The target is a putative pre-16S rRNA nuclease from Bacillota.

Target sequence: MRLMGIDFGDARVGIALSDPLGIMAQGYETLDNDGTDSLFYKIQSIIKEKEVTTIVIGLPKNMDNSEGFRADATKEFAQKLKSFTDAKIEFCDERLTTVSAHGMLSEMNVRGKKRKGAVDTLSAALILETYMRKNGF

Starting minibinder sequence: PKEVDEKEYLEVARMLEEAKDVDEAMAILRDALRMWISQGVDSPQIVNYLILLYIRLRELLPPKDLEKARRTMKEIIDEAQRQ

This is the structural model for those sequences.
Amino acid sequence: MRLMGIDFGDARVGIALSDPLGIMAQGYETLDNDGTDSLFYKIQSIIKEKEVTTIVIGLPKNMDNSEGFRADATKEFAQKLKSFTDAKIEFCDERLTTVSAHGMLSEMNVRGKKRKGAVDTLSAALILETYMRKNGF
Amino acid sequence: PKEVDEKEYLEVARMLEEAKDVDEAMAILRDALRMWISQGVDSPQIVNYLILLYIRLRELLPPKDLEKARRTMKEIIDEAQRQ
């Protein structure tokens, strides 16, 4: 029984998974978002294969606690995802993370294609770690 | 490319929690890097795992050790990227 973290974006979606005991998150895969149902079928396949029971989606909020078009797009994505799975869908406020994926990759001098391959999955993993820590995992 | 075994990943995390000092913690990360290189794990995966472990380690370390950990971690990640 695993948790999944999602960093939703207009062009790419980062996926992270926990171990079956919910102890640690790890980056899993970056999916293309071409605006079709293809994204949702790929997520559904991972959910089935890994036996995911909870999905944690990062929710971008402005620093004044307001929500903009990114939060609206994320909620729309979450609503549509509900028709593809019975897994529980939760949100995690991205402002709760103390480390950004881009910040950490810059600090470690991760460059080029390796940065692009790591940033989305690391972002998803940080979202998932934050949720797990806040909820007693 | 071979994927990292979840049991190995969790064991490295456990070893970091039990490390006596920053030098031992960083040695554990270097050993994990070299183990995953020898197993043929893909470089972006190695970088991802090491960064996640490092973030967890930073929470365990006293402030006086953070700069040494950061400097050593940059060397480890540079080696991971050369794969």

Every structure and every verdict on binding here comes from computation rather than measurement.

## Round 1: E3R

The binder's E3 sits in a loop and makes no lasting contact with the target. How does E3R stack up against the starting design?

Ahead of it in predicted binding, so this variant becomes the current lead. R3 lies against the target's Y28 and hydrogen-bonds to its backbone. Elsewhere, binder R56 gains a hydrogen bond to the backbone of target I23, while binder S43 loses one to target K114. The new foothold on Y28 may account for the gain.

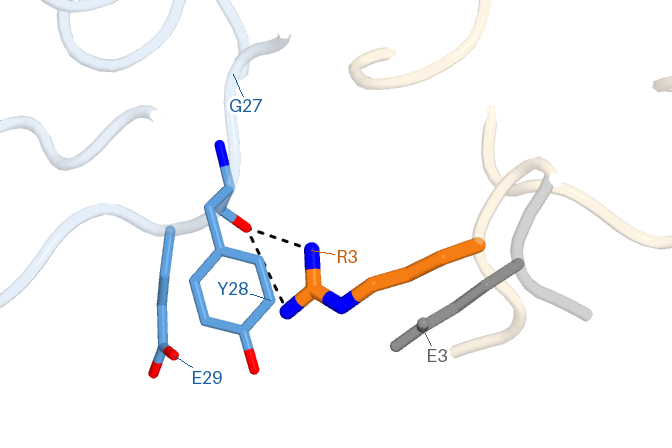
E3R beside target G27, Y28 and E29, with the old side chain gray, the new one orange and the target's residues blue. Here and below, any dashes link polar atoms that lie close in one sampled model; the discussion ignores those that don't recur across predictions.

## Round 2: E6R

In helix 1, the binder's E6 forms a salt bridge with target R2 and touches target D19. Does E6R make the association less stable?

Yes, the modelled association is far less stable, and E6 stays. R6 still touches D19, but the bridge is gone, and binder R3 and Y9 lose their hydrogen bonds to the target's backbone. Reversing the charge probably unsettles this whole patch.

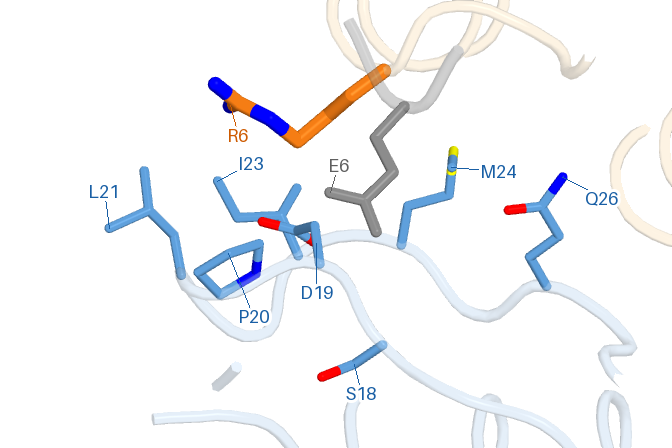
E6R with nearby target residues, including D19, P20, M24 and Q26.

## Round 3: L10K

The binder's L10, also in helix 1, rests against target D19, I23 and M24. Is L10K something we would regret ordering?

Probably, since predicted binding gets worse, and the lead keeps leucine. K10 forms a salt bridge with D19 but leaves I23, and binder R56 loses its hydrogen bond to the I23 backbone. The new charge pair apparently fails to cover those losses.

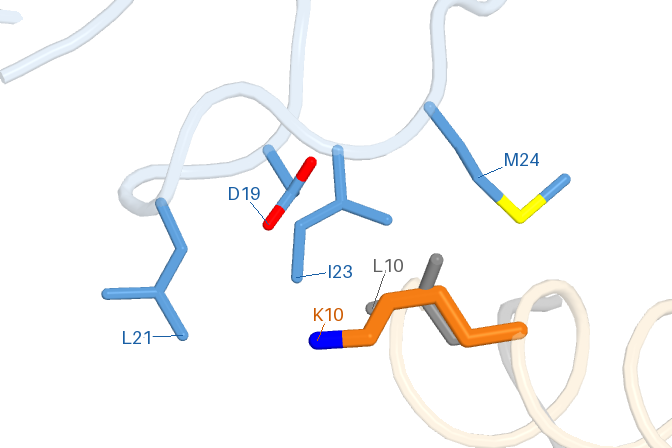
L10K among target D19, L21, I23 and M24.

## Round 4: E59D

In helix 3, the binder's E59 pairs with the positive charge of target R133. How does E59D compare with the current lead?

Roughly level in computed binding, so it is not adopted. The shorter aspartate still reaches R133, which suggests that this salt bridge tolerates either length of acid.

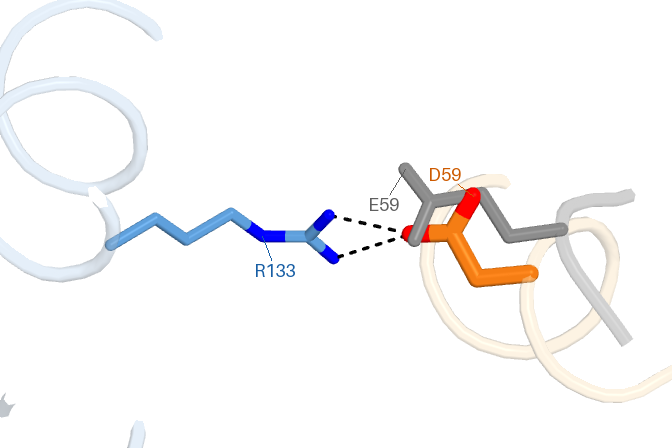
E59D next to target R133.

## Round 5: Y54T

The ring of binder Y54, in helix 3, lies against target M104 and M108. Does Y54T destabilize the complex?

Yes, predicted stability falls sharply, and Y54 is retained. The variant cannot be placed reliably on the target, so we have no new contacts to read. A small threonine probably cannot replace the broad surface that an aromatic ring offers to methionines.

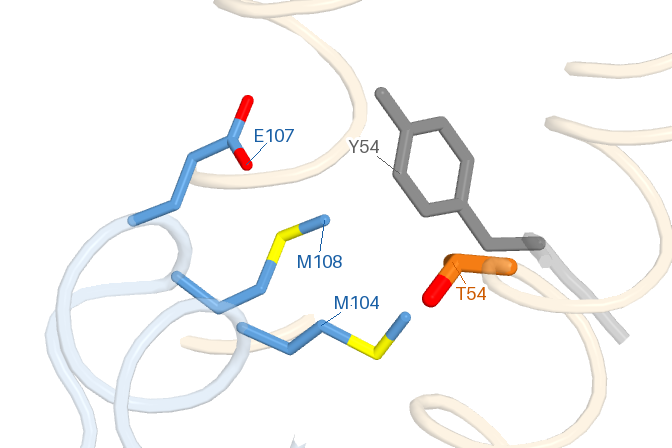
Y54T with target M104, E107 and M108.

## Round 6: E75K

The binder's E75, in helix 4, has no regular partner on the target. Would we regret ordering E75K?

Not really, as expected binding is about unchanged, and the lead stands. K75 finds no partner either, which is presumably why this charge reversal matters so little.

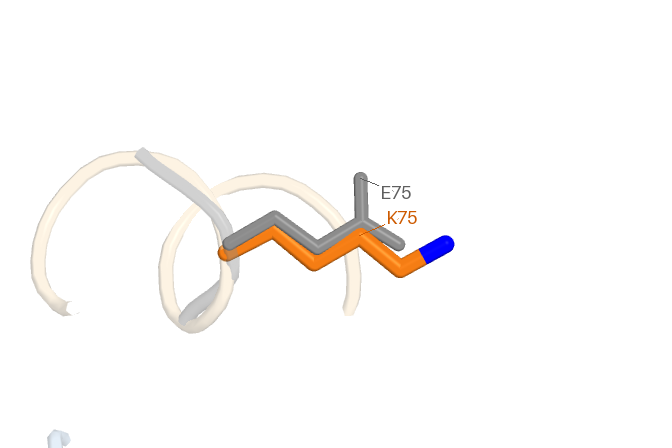
E75K, with no target residue near enough to be drawn.

## Round 7: L10R

Return to binder L10 and its contacts with target D19, I23 and M24. Where does L10R stand against the current lead?

About level in predicted binding, and leucine remains. Like lysine, arginine bridges to D19, keeps M24 and gives up I23, so its own contacts do not explain why it fares better. One possible reason is that binder R56 keeps its hydrogen bond to I23 this time.

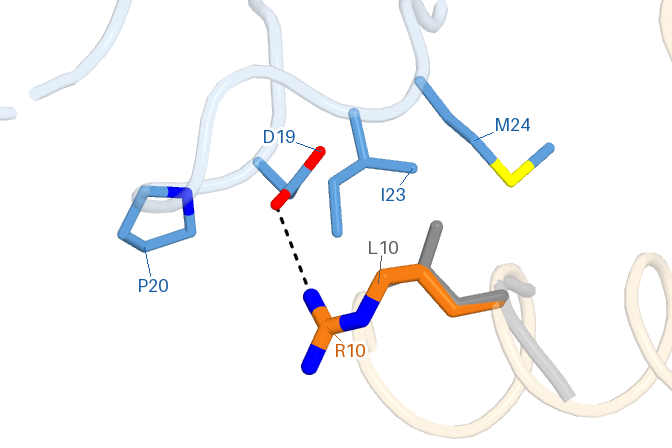
L10R among target D19, P20, I23 and M24.

## Round 8: R70K

In helix 4, the binder's R70 leans on target E107. Does R70K make the association less stable?

No, computed stability is about the same, and the lead keeps R70. K70 holds the contact and adds a salt bridge to E107. Such bridges often earn little, because both charges must shed some water to pair, and that may be the case here.

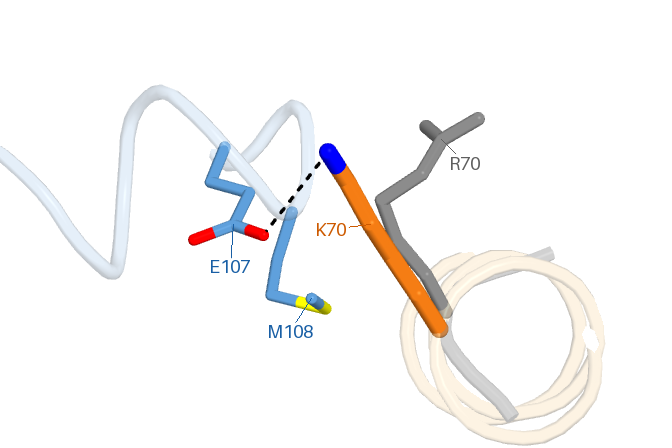
R70K beside target E107 and M108.

## Round 9: N48V

The binder's N48, in helix 3, touches target T121 and L122, and hydrogen-bonds to T121 and to the backbone of target A118 and L122. Is N48V an order we would regret?

No, predicted binding improves greatly, and V48 joins R3 in the current lead. Valine gives up the hydrogen bonds and nestles against A118 and L122, while binder R3 gains a salt bridge to target E29. This largely nonpolar stretch of target helix seems to prefer a hydrophobic partner to an amide that is costly to bury.

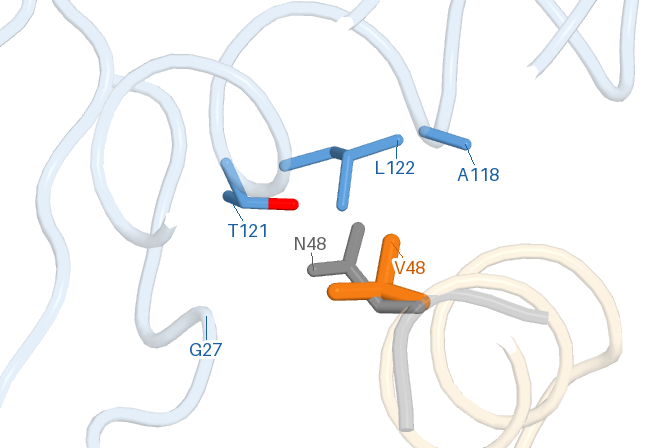
N48V with target G27, A118, T121 and L122.

## Round 10: V48S

Binder V48 now sits against target A118 and L122. How does V48S measure up to the current lead?

Far behind it in modelled binding, so valine stays. Serine only grazes target A118, T121 and L122. Binder V47 and L52 pick up contacts with target V110 and L126 respectively, but a small polar residue at 48 likely leaves too much nonpolar surface uncovered.

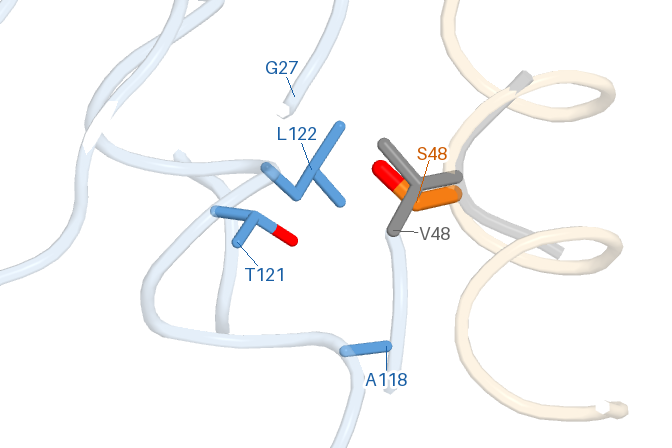
V48S with target G27, A118, T121 and L122.

## Round 11: E6V

The binder's E6 still has its salt bridge to target R2. Does E6V loosen the association?

Yes, the predicted association is much weaker, and E6 is kept. V6 touches target D19 but has no charge to offer R2. Since a neutral and a positive replacement both do badly, the missing salt bridge is the likely common cause.

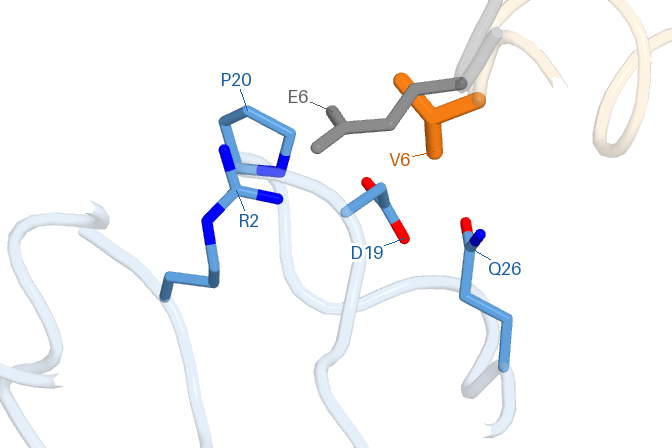
E6V near target R2, D19, P20 and Q26.

## Round 12: Y9F

In helix 1, binder Y9 lies across target M24 and Q26 and hydrogen-bonds to the backbone of target A25. Would we be sorry to have ordered Y9F?

Not really, because computed binding hardly moves, though the lead retains tyrosine. F9 keeps the ring contacts without the hydrogen bond, and binder L10 and A13 slip away from M24. The hydroxyl appears to be dispensable.

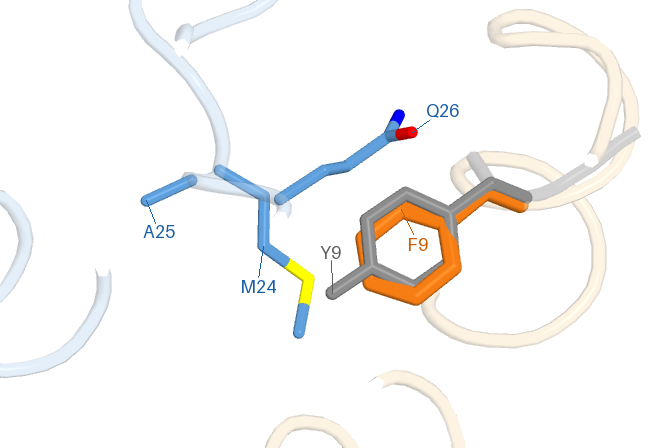
Y9F beside target M24, A25 and Q26.

## Round 13: V4P

The binder's V4, in the loop before helix 1, just brushes target Q26. How does V4P stack up against the current lead?

Ahead of it in predicted binding, so P4 is carried forward with R3 and V48. Proline itself makes no persistent target contact. However, binder E6 and Y49 gain hydrogen bonds to Q26, and binder Y9 settles against target A25, while binder R3 loses its bridge to target E29. Proline restricts the backbone, so it may help indirectly by positioning its neighbours.

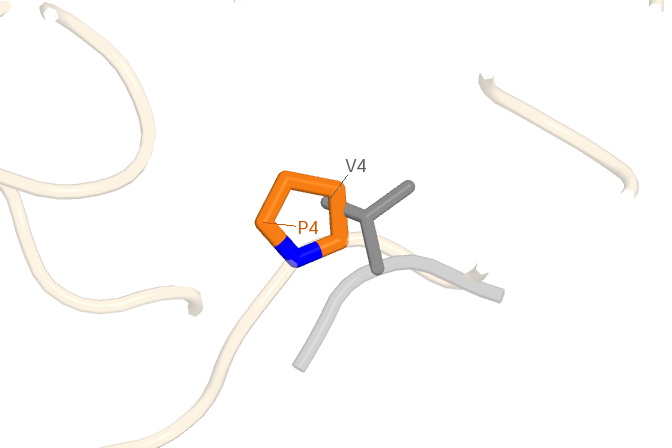
V4P, with no target residue close enough to appear.

## Round 14: Q45M

In helix 3, binder Q45 makes only glancing contact with target G27. Does Q45M make the complex less stable?

No, modelled stability is much the same, and the substitution is left behind. M45 and binder Y49 both come to rest on G27, and binder E6 adds contact with target Q26. Glycine has no side chain to bury, which may limit the reward.

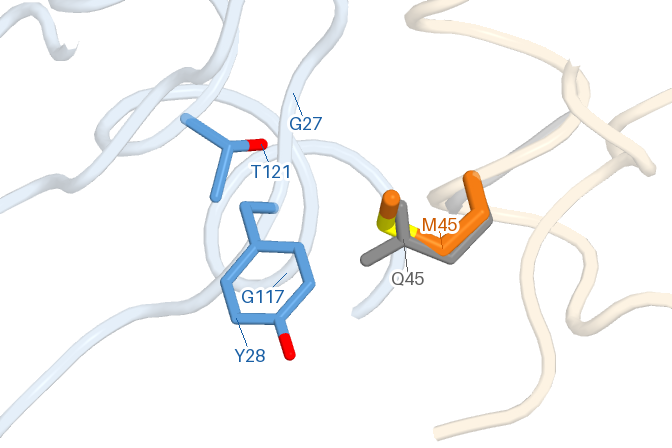
Q45M with target G27, Y28, G117 and T121.

## Round 15: P44D

The binder's P44, early in helix 3, touches target K114, G117 and A118. Is P44D something we would regret ordering?

Not really, since expected binding is similar, and the lead keeps proline. D44 retains only G117 and forms no salt bridge with K114, while binder S43 stops resting against that lysine. These contacts seem to contribute little, or something unseen offsets their loss.

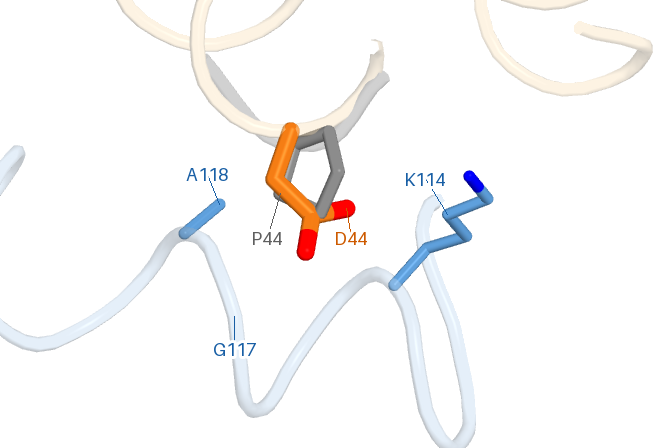
P44D beside target K114, G117 and A118.

## Round 16: V48S

With P4 in the binder, its V48 still meets target A118 and L122. How does V48S compare with the current lead in this setting?

Behind it in predicted binding, and valine stays. Serine again scarcely reaches target A118, T121 and L122, and binder L52 loses touch with target Q26. Losses in both backgrounds support the inference that position 48 needs nonpolar bulk.

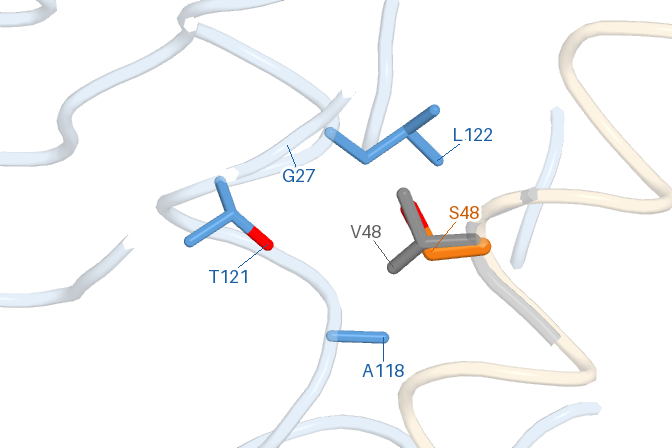
V48S near target G27, A118, T121 and L122.

## Round 17: R3I

The binder's loop residue R3 lies against target Y28 and hydrogen-bonds to both its backbone and its side chain. Does R3I make the association less stable?

No, computed stability is about equal, and R3 remains. I3 touches Y28 without those hydrogen bonds, while binder Q45 gains one to the backbone of target G117 and binder Y49 meets target G27. Arginine and isoleucine both reach Y28 and both lack glutamate's negative charge, so either feature could explain why they suit this position.

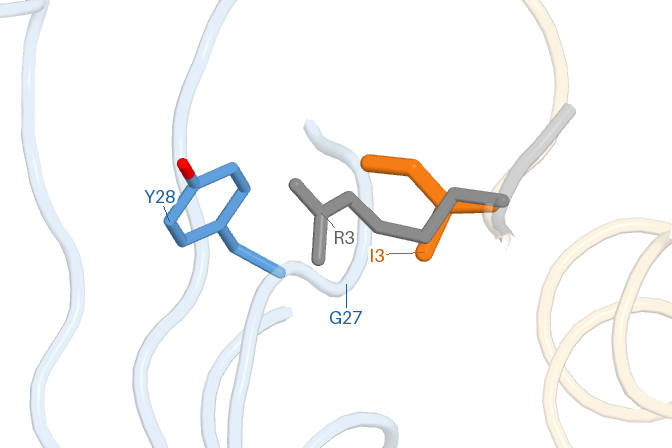
R3I next to target G27 and Y28.

## What does this target want?

The best design of the series carries E3R, V4P and N48V. Its predicted binding is far better than that of the start, and its interface is modelled with confidence.

Final sequence: PKRPDEKEYLEVARMLEEAKDVDEAMAILRDALRMWISQGVDSPQIVVYLILLYIRLRELLPPKDLEKARRTMKEIIDEAQRQ

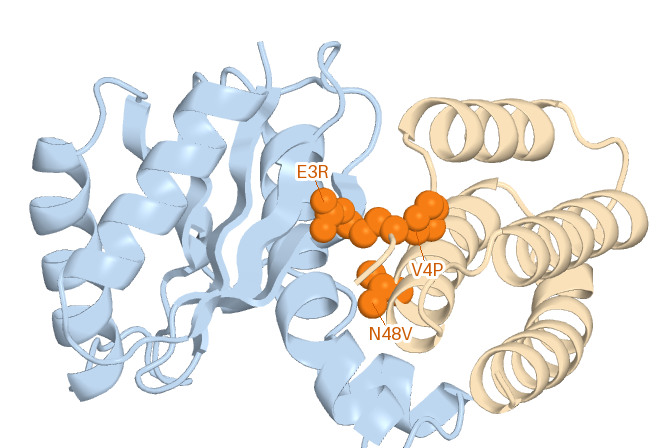
The whole final complex, with the target pale blue, the binder pale orange and the side chains that differ from the start as orange spheres.

The predictions favor a hydrophobic face on binder helix 3, with valine at 48 against target A118 and L122, and tyrosine's large ring at 54 against target M104 and M108. Binder I51, L52, I55, M73 and I77 extend this nonpolar surface, although no round tests them.

Near the binder's N-terminus, they favor glutamate at 6 to pair with target R2, proline at 4, and a residue at 3 that reaches target Y28, whether arginine or isoleucine. Tyrosine or phenylalanine serves at binder position 9, and leucine or arginine at 10. Farther along, either acid at 59 pairs with target R133, and the substitutions tried at binder positions 44, 45, 70 and 75 make little predicted difference.

What should a binder avoid? The predictions argue against losing the acid at 6, placing lysine at 10, shrinking 54 to threonine, or putting a polar serine or asparagine at 48, even when it offers hydrogen bonds.